# Side-chain substitutions in a minibinder for ketosteroid isomerase

The target is bacterial ketosteroid isomerase.

Target sequence: MHNDLQLIKDLYAAAEGKTLDVEKFVSFFAEDAYVRNVPAEVEFRGADIATVASSMATAFPDVHRELFSTYVTDGVVIVELAIRGTHKGDLVTPTGIIPPTGKTIDVPCCDVFHIEDGKVVSFHCYNAASIMQQQLSRPD

Starting binder: NRKMTFEEAMEKRAELTAEYYAKVAKLLEAFGGKETPEFLALKTELTAEYIEQVHALFREFIREQKQ

Backbone model:
Amino acid sequence: MHNDLQLIKDLYAAAEGKTLDVEKFVSFFAEDAYVRNVPAEVEFRGADIATVASSMATAFPDVHRELFSTYVTDGVVIVELAIRGTHKGDLVTPTGIIPPTGKTIDVPCCDVFHIEDGKVVSFHCYNAASIMQQQLSRPD
Amino acid sequence: NRKMTFEEAMEKRAELTAEYYAKVAKLLEAFGGKETPEFLALKTELTAEYIEQVHALFREFIREQKQ
């Protein structure tokens, strides 16, 4: 039931840049869980999940996730949200670091969580990477 | 016995980032300031090494919190 919804709300709260709690963020995941950044085709497993939160907050120290719609079914939580922040830190990509641009982002995203025994076992992030790239590349 | 704080982990991450920038700058200098395809391929290797170092750092941080 709705305990899964509160679990996910608490997970997002731990990942807020201004109040980031990386240890708490990781604690919401099962030991063998993974996070997948779907458009980037990258997975983070176990303790590596810590870098999902810490890297996002490094690039966007004020990162905020504004939750619009939440759909809850048996063991699945789906969230429609925006990822918002200001690019004030280094943003890591597979081919290099993008230094801070000072530009703001407002990136649509749909997150799908599978939950077992009160822990997240998988988290698929369908972020709108192309929109983020456009926002960071915008001329002043 | 003292566990690494999150602030200390982020400070260590910043040190890895500074080392990365120094390596990239040295690599670019060796290529005469030109971002040739060979330079970019080597930069990608440096970036992969950096990413692994950050992962290892945060694996250590998380492991220590369980102690």

All structures and effects on binding described here come from computation, not experiment.

Step 1. Thr47→Asn, in the binder's second helix, ranks far lower than the starting design. Threonine rests against the target's Pro94, Thr95 and Gly96, and with asparagine the model cannot place the binder reliably. This turn in the target may need threonine's compact branch and methyl group, which a polar amide does not supply.

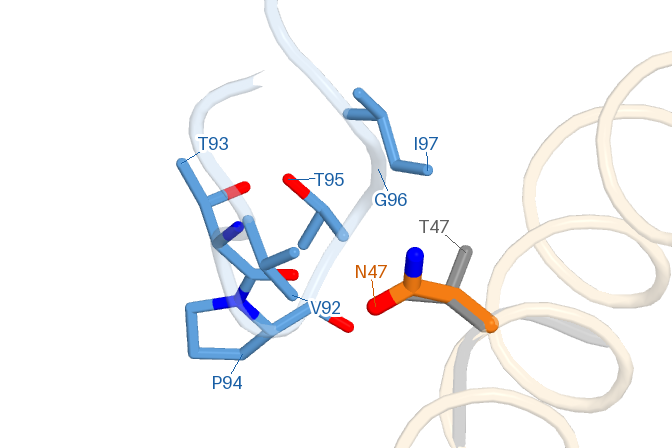
Thr47→Asn laid onto the earlier pose, with the old side chain gray, the new one orange and target residues Val92 to Ile97 blue. In every panel, a dashed line is a polar contact in that particular model; only those that persist from model to model count as bonds in the text.

Step 2. With Ile62→Tyr, near the end of the same helix, predicted affinity falls steeply. Isoleucine fits against the target's Val26, Ala47 and Ala50, whereas the variant finds no convincing position. A phenol ring is probably too bulky for this patch of small nonpolar side chains.

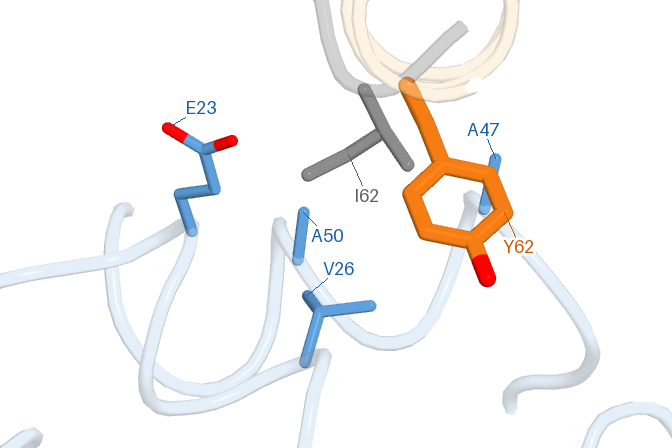
Ile62→Tyr beside the target's Glu23, Val26, Ala47 and Ala50.

Step 3. Ile62→Glu makes the design much less likely to bind, by the model, and leaves its placement uncertain. Glutamate would bring a charge to the same valine and alanines, which offer little to compensate for the water it must shed.

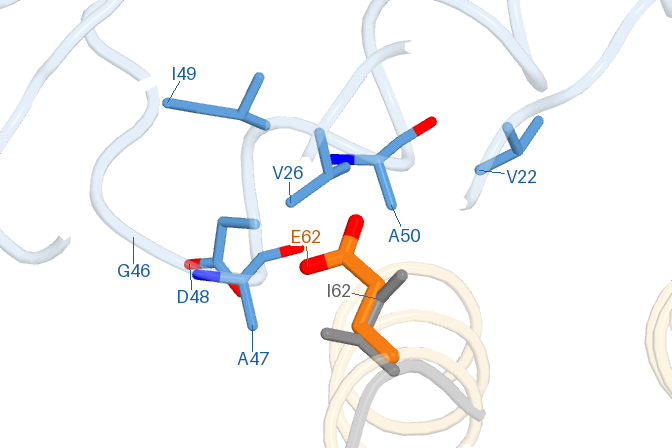
Ile62→Glu overlaid on the earlier pose, near the target's Val26, Ala47, Asp48 and Ala50.

Step 4. Ile51→Asn, midway along the second helix, ranks far lower. Isoleucine lies against Val92 on a target strand, and no dependable complex emerges with asparagine. The likely cost is the loss of a hydrophobic partner for that valine.

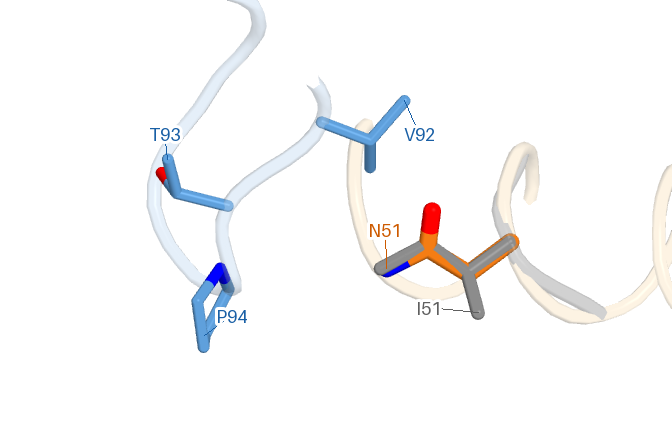
Ile51→Asn on the earlier pose, with the target's Val92, Thr93 and Pro94.

Step 5. Predicted affinity drops sharply with Tyr50→Trp. The binder's tyrosine touches both Val92 and Ile97 of the target, but the variant cannot be docked with confidence. Tryptophan is amply hydrophobic, so its larger size or different shape is the more plausible problem.

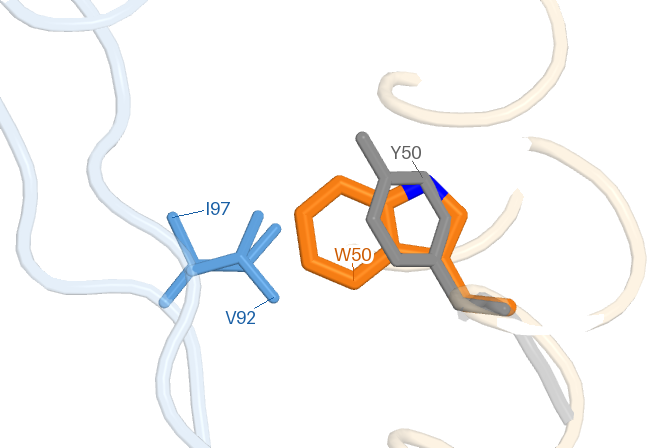
Tyr50→Trp superimposed on the earlier pose, next to the target's Val92 and Ile97.

Step 6. Ile51→Thr ranks lower, though by less than asparagine did, and the binding geometry is again unclear. Threonine keeps isoleucine's branch near the backbone, which may soften the loss, but offers the target's Val92 less nonpolar surface. The starting design remains the best design so far.

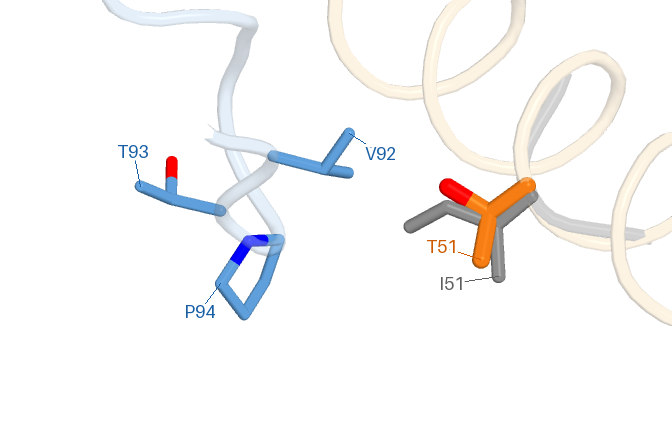
Ile51→Thr on the earlier pose, beside the target's Val92, Thr93 and Pro94.

Step 7. Thr17→Asn, in the binder's first helix, lowers predicted affinity. Threonine only grazes the target's Asp90 and Ile97, while asparagine forms a hydrogen bond to Asp90. An added bond need not be a net gain, since both partners give up bonds to water, and that may apply here.

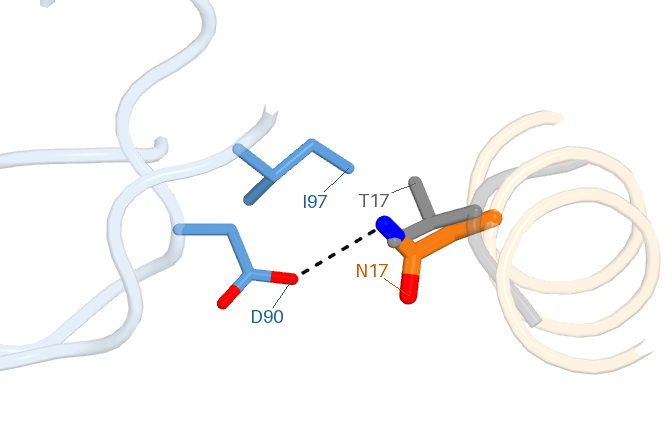
Thr17→Asn with the target's Asp90 and Ile97.

Step 8. Tyr20→Trp, one turn further along, ranks far higher. Tyrosine leans on the target's Ile97, and tryptophan keeps that contact while also reaching Gly96. Glycine leaves its backbone accessible, so the broad indole ring probably covers surface that the smaller ring misses. This variant becomes the best design so far.

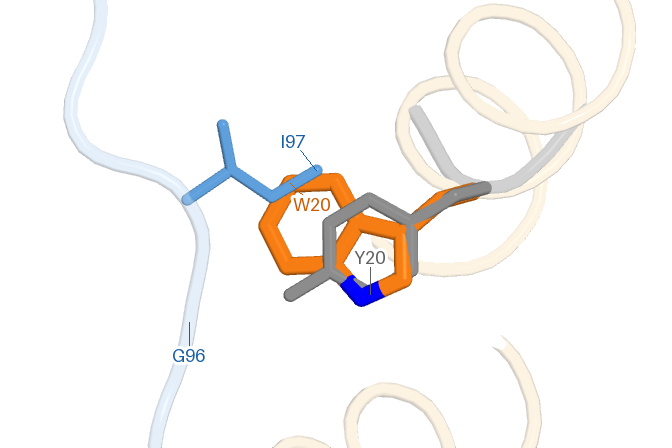
Tyr20→Trp with the target's Gly96 and Ile97.

Step 9. Trp20→Thr, Tyr50→Ser and Ile62→Val together make binding much less likely, by the model, with no well-defined complex. All three side chains shrink: position 20 over the target's Gly96 and Ile97, position 50 over Val92 and Ile97, and position 62 over Val26, Ala47 and Ala50. Lost hydrophobic contact is a reasonable explanation, but the blame cannot be assigned to any one substitution.

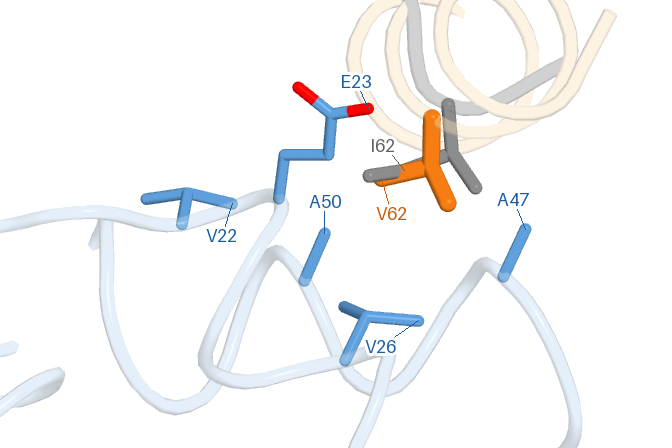
Ile62→Val overlaid on the earlier pose, near the target's Val26, Ala47 and Ala50.

Step 10. With Met10→Tyr in the first helix, predicted affinity falls. Methionine just brushes the target's Thr58, whereas tyrosine hydrogen bonds to that residue and to the backbone of Ser54 and Thr58. These contacts look favorable and do not explain the decline. Methionine stays.

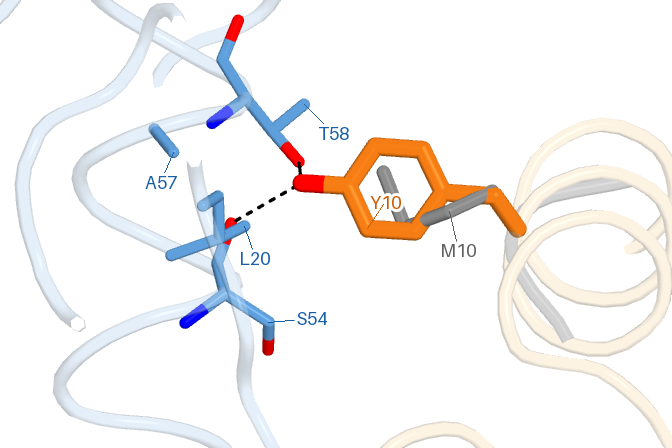
Met10→Tyr among the target's Leu20, Ser54, Ala57 and Thr58.

Step 11. Phe6→Leu, near the start of the first helix, ranks higher and is carried forward. Both side chains sit against the target's Leu20 and Val22, but new contacts appear elsewhere: the binder's Met10, Thr17 and Tyr21 now meet the target's Ser54, Asp90 and Ile97, respectively. The smaller leucine may let the whole helix settle closer.

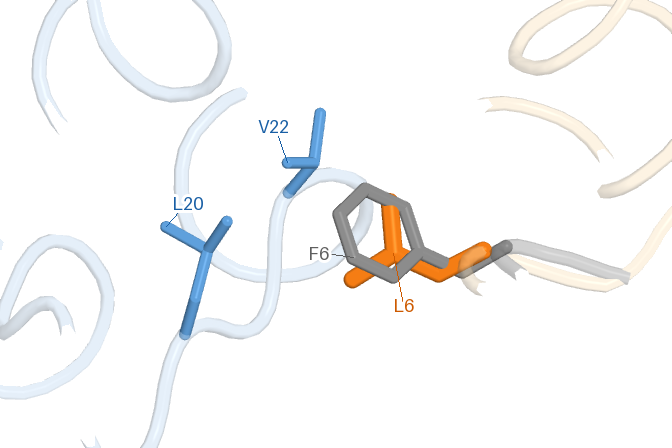
Phe6→Leu with the target's Leu20 and Val22.

Step 12. Thr17→Arg leaves the design less likely to bind, by the model. Arginine keeps threonine's contact with the target's Asp90 and adds a salt bridge to it, but the binder's Tyr21 loses touch with the target's Ile97. Accommodating the long side chain may cost more in nearby packing than the charge pair returns.

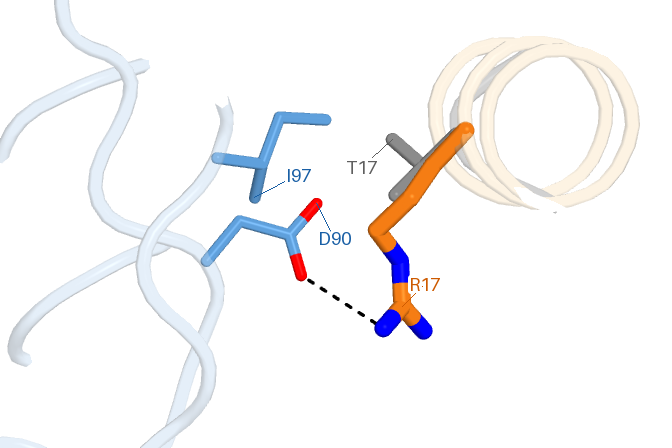
Thr17→Arg beside the target's Asp90 and Ile97.

Step 13. Lys43→Ser, in the second helix, ranks far lower. Lysine makes only glancing contact with the target's Thr95 and Gly96, yet the serine variant has no trustworthy placement. So light a contact does not account for the result, although serine's weaker tendency to form a helix could contribute.

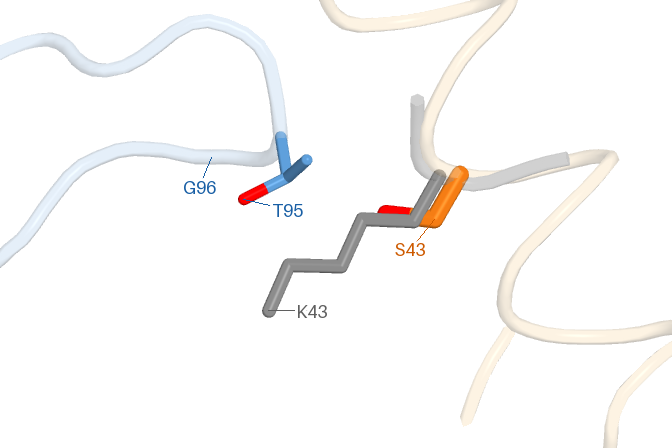
Lys43→Ser on the earlier pose, with the target's Thr95 and Gly96.

Step 14. Thr17→Ala leaves predicted affinity essentially unchanged, and the best design so far keeps threonine. Where threonine rests on the target's Asp90, alanine only skims Asp90 and Ile97. Taken with the asparagine and arginine variants, this suggests that being small matters more here than bonding to the aspartate.

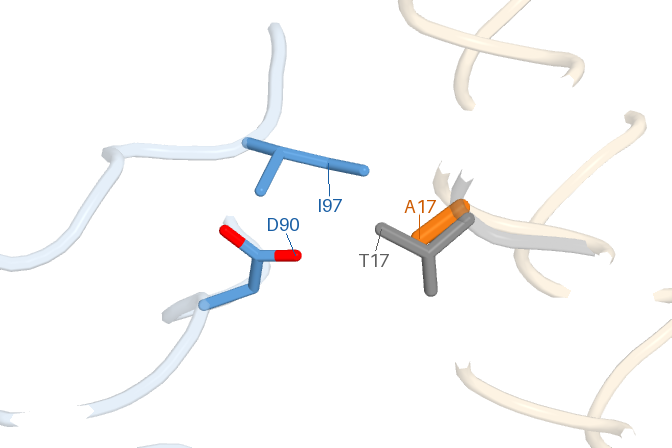
Thr17→Ala near the target's Asp90 and Ile97.

Step 15. With Glu15→Ala, Tyr50→Leu and Ile62→Leu combined, predicted affinity rises, and all three are kept. Position 15 has no lasting target contact before or after. Leu50 inherits the contacts with the target's Val92 and Ile97, and Leu62 those with Val26, Ala47 and Ala50. Elsewhere, the binder's Arg13 shifts its packing from the target's Ser55 to Thr58, and its Thr17 from Asp90 to Ile97. The leucines may fit their patches better, or alanine may steady the first helix, but this step cannot separate the effects.

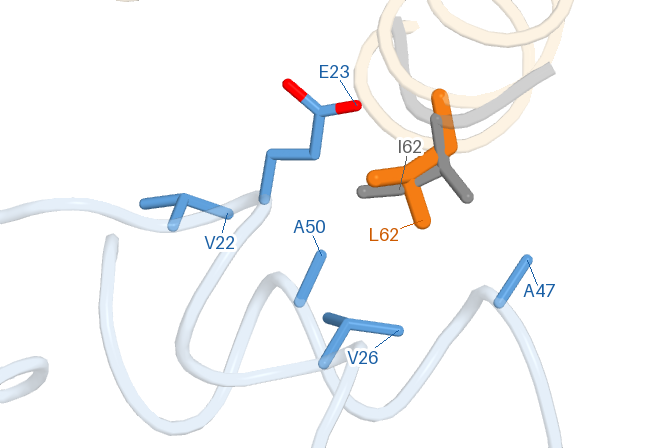
Ile62→Leu with the target's Val22, Glu23, Val26, Ala47 and Ala50.

Step 16. Phe61→Leu, late in the second helix, ranks lower than the best design so far. Phenylalanine presses against the target's Val22, which leucine hardly reaches. The same exchange preserved the contacts at position 6, but here the ring's extra length seems necessary to span the gap.

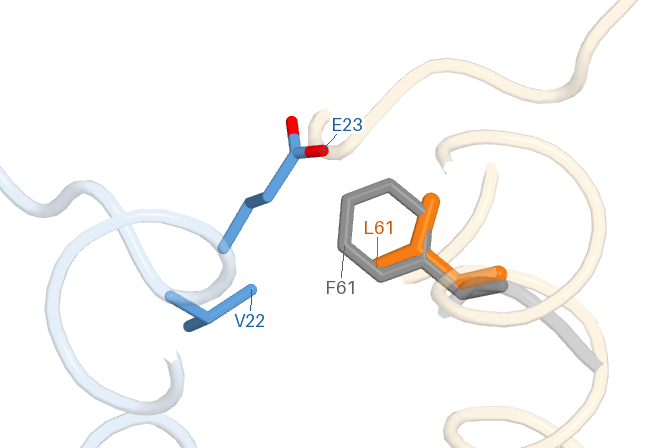
Phe61→Leu beside the target's Val22 and Glu23.

Step 17. Arg13→His, Phe58→Gln and Arg59→Met together send predicted affinity far lower, and the model settles on no clear arrangement. Before the change, Arg13 hydrogen bonds to the target's Ser55 and touches Thr58, Phe58 covers its Ala50, Thr51 and Ser54, and Arg59 forms a salt bridge with its Asp48. The substitutions take away reach, an aromatic face and a positive charge along one target helix, and any of these losses could matter.

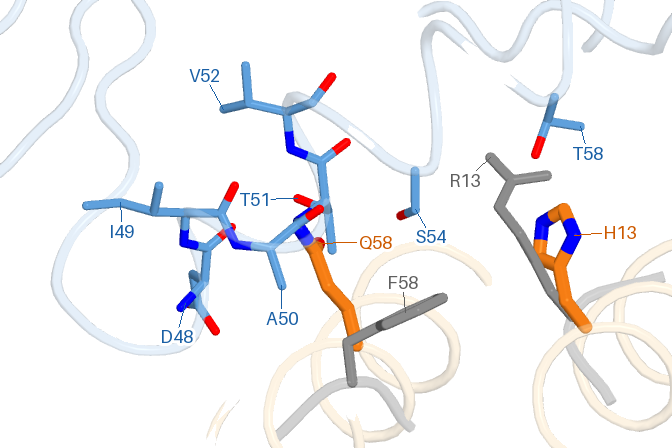
Phe58→Gln and Arg13→His laid onto the earlier pose, with target residues including Asp48, Ala50, Thr51, Ser54 and Thr58.

The best design overall carries Phe6→Leu, Glu15→Ala, Tyr20→Trp, Tyr50→Leu and Ile62→Leu. It ranks far higher than the start, and its interface is predicted with confidence.

Final binder: NRKMTLEEAMEKRAALTAEWYAKVAKLLEAFGGKETPEFLALKTELTAELIEQVHALFREFLREQKQ

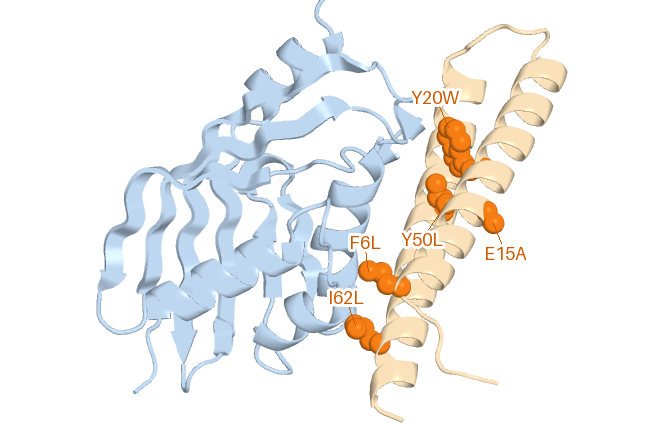
The final complex, with the target pale blue, the binder pale orange and the side chains that differ from the start as orange spheres.

The predictions favor a binder that covers two largely nonpolar regions of this target with carefully sized side chains. At the target's Val92 to Ile97 stretch, they favor tryptophan at binder position 20, threonine at 47 and isoleucine at 51, with leucine or tyrosine at 50. At the region formed by the target's Leu20, Val22, Val26, Ala47 and Ala50, they favor leucine at binder position 6, phenylalanine at 61, and leucine or isoleucine at 62.

Along the target helix running from Ala47 to Thr58, the best design keeps an aromatic Phe58, a long hydrogen bond donor in Arg13 and a positive Arg59, though these are tested only as a group. The binder's Tyr21 and His55 hydrogen bond to the target's Asp90 and Thr51, and its Gln65 touches Glu23, but no step probes their importance.

The predictions disfavor polar replacements at binder positions 51 and 62, asparagine at 47, oversized rings at 50 and 62, and serine in place of Lys43. They also favor leaving position 17 small and keeping methionine over tyrosine at 10, since every substitution that adds a hydrogen bond or salt bridge at those two positions ranks lower.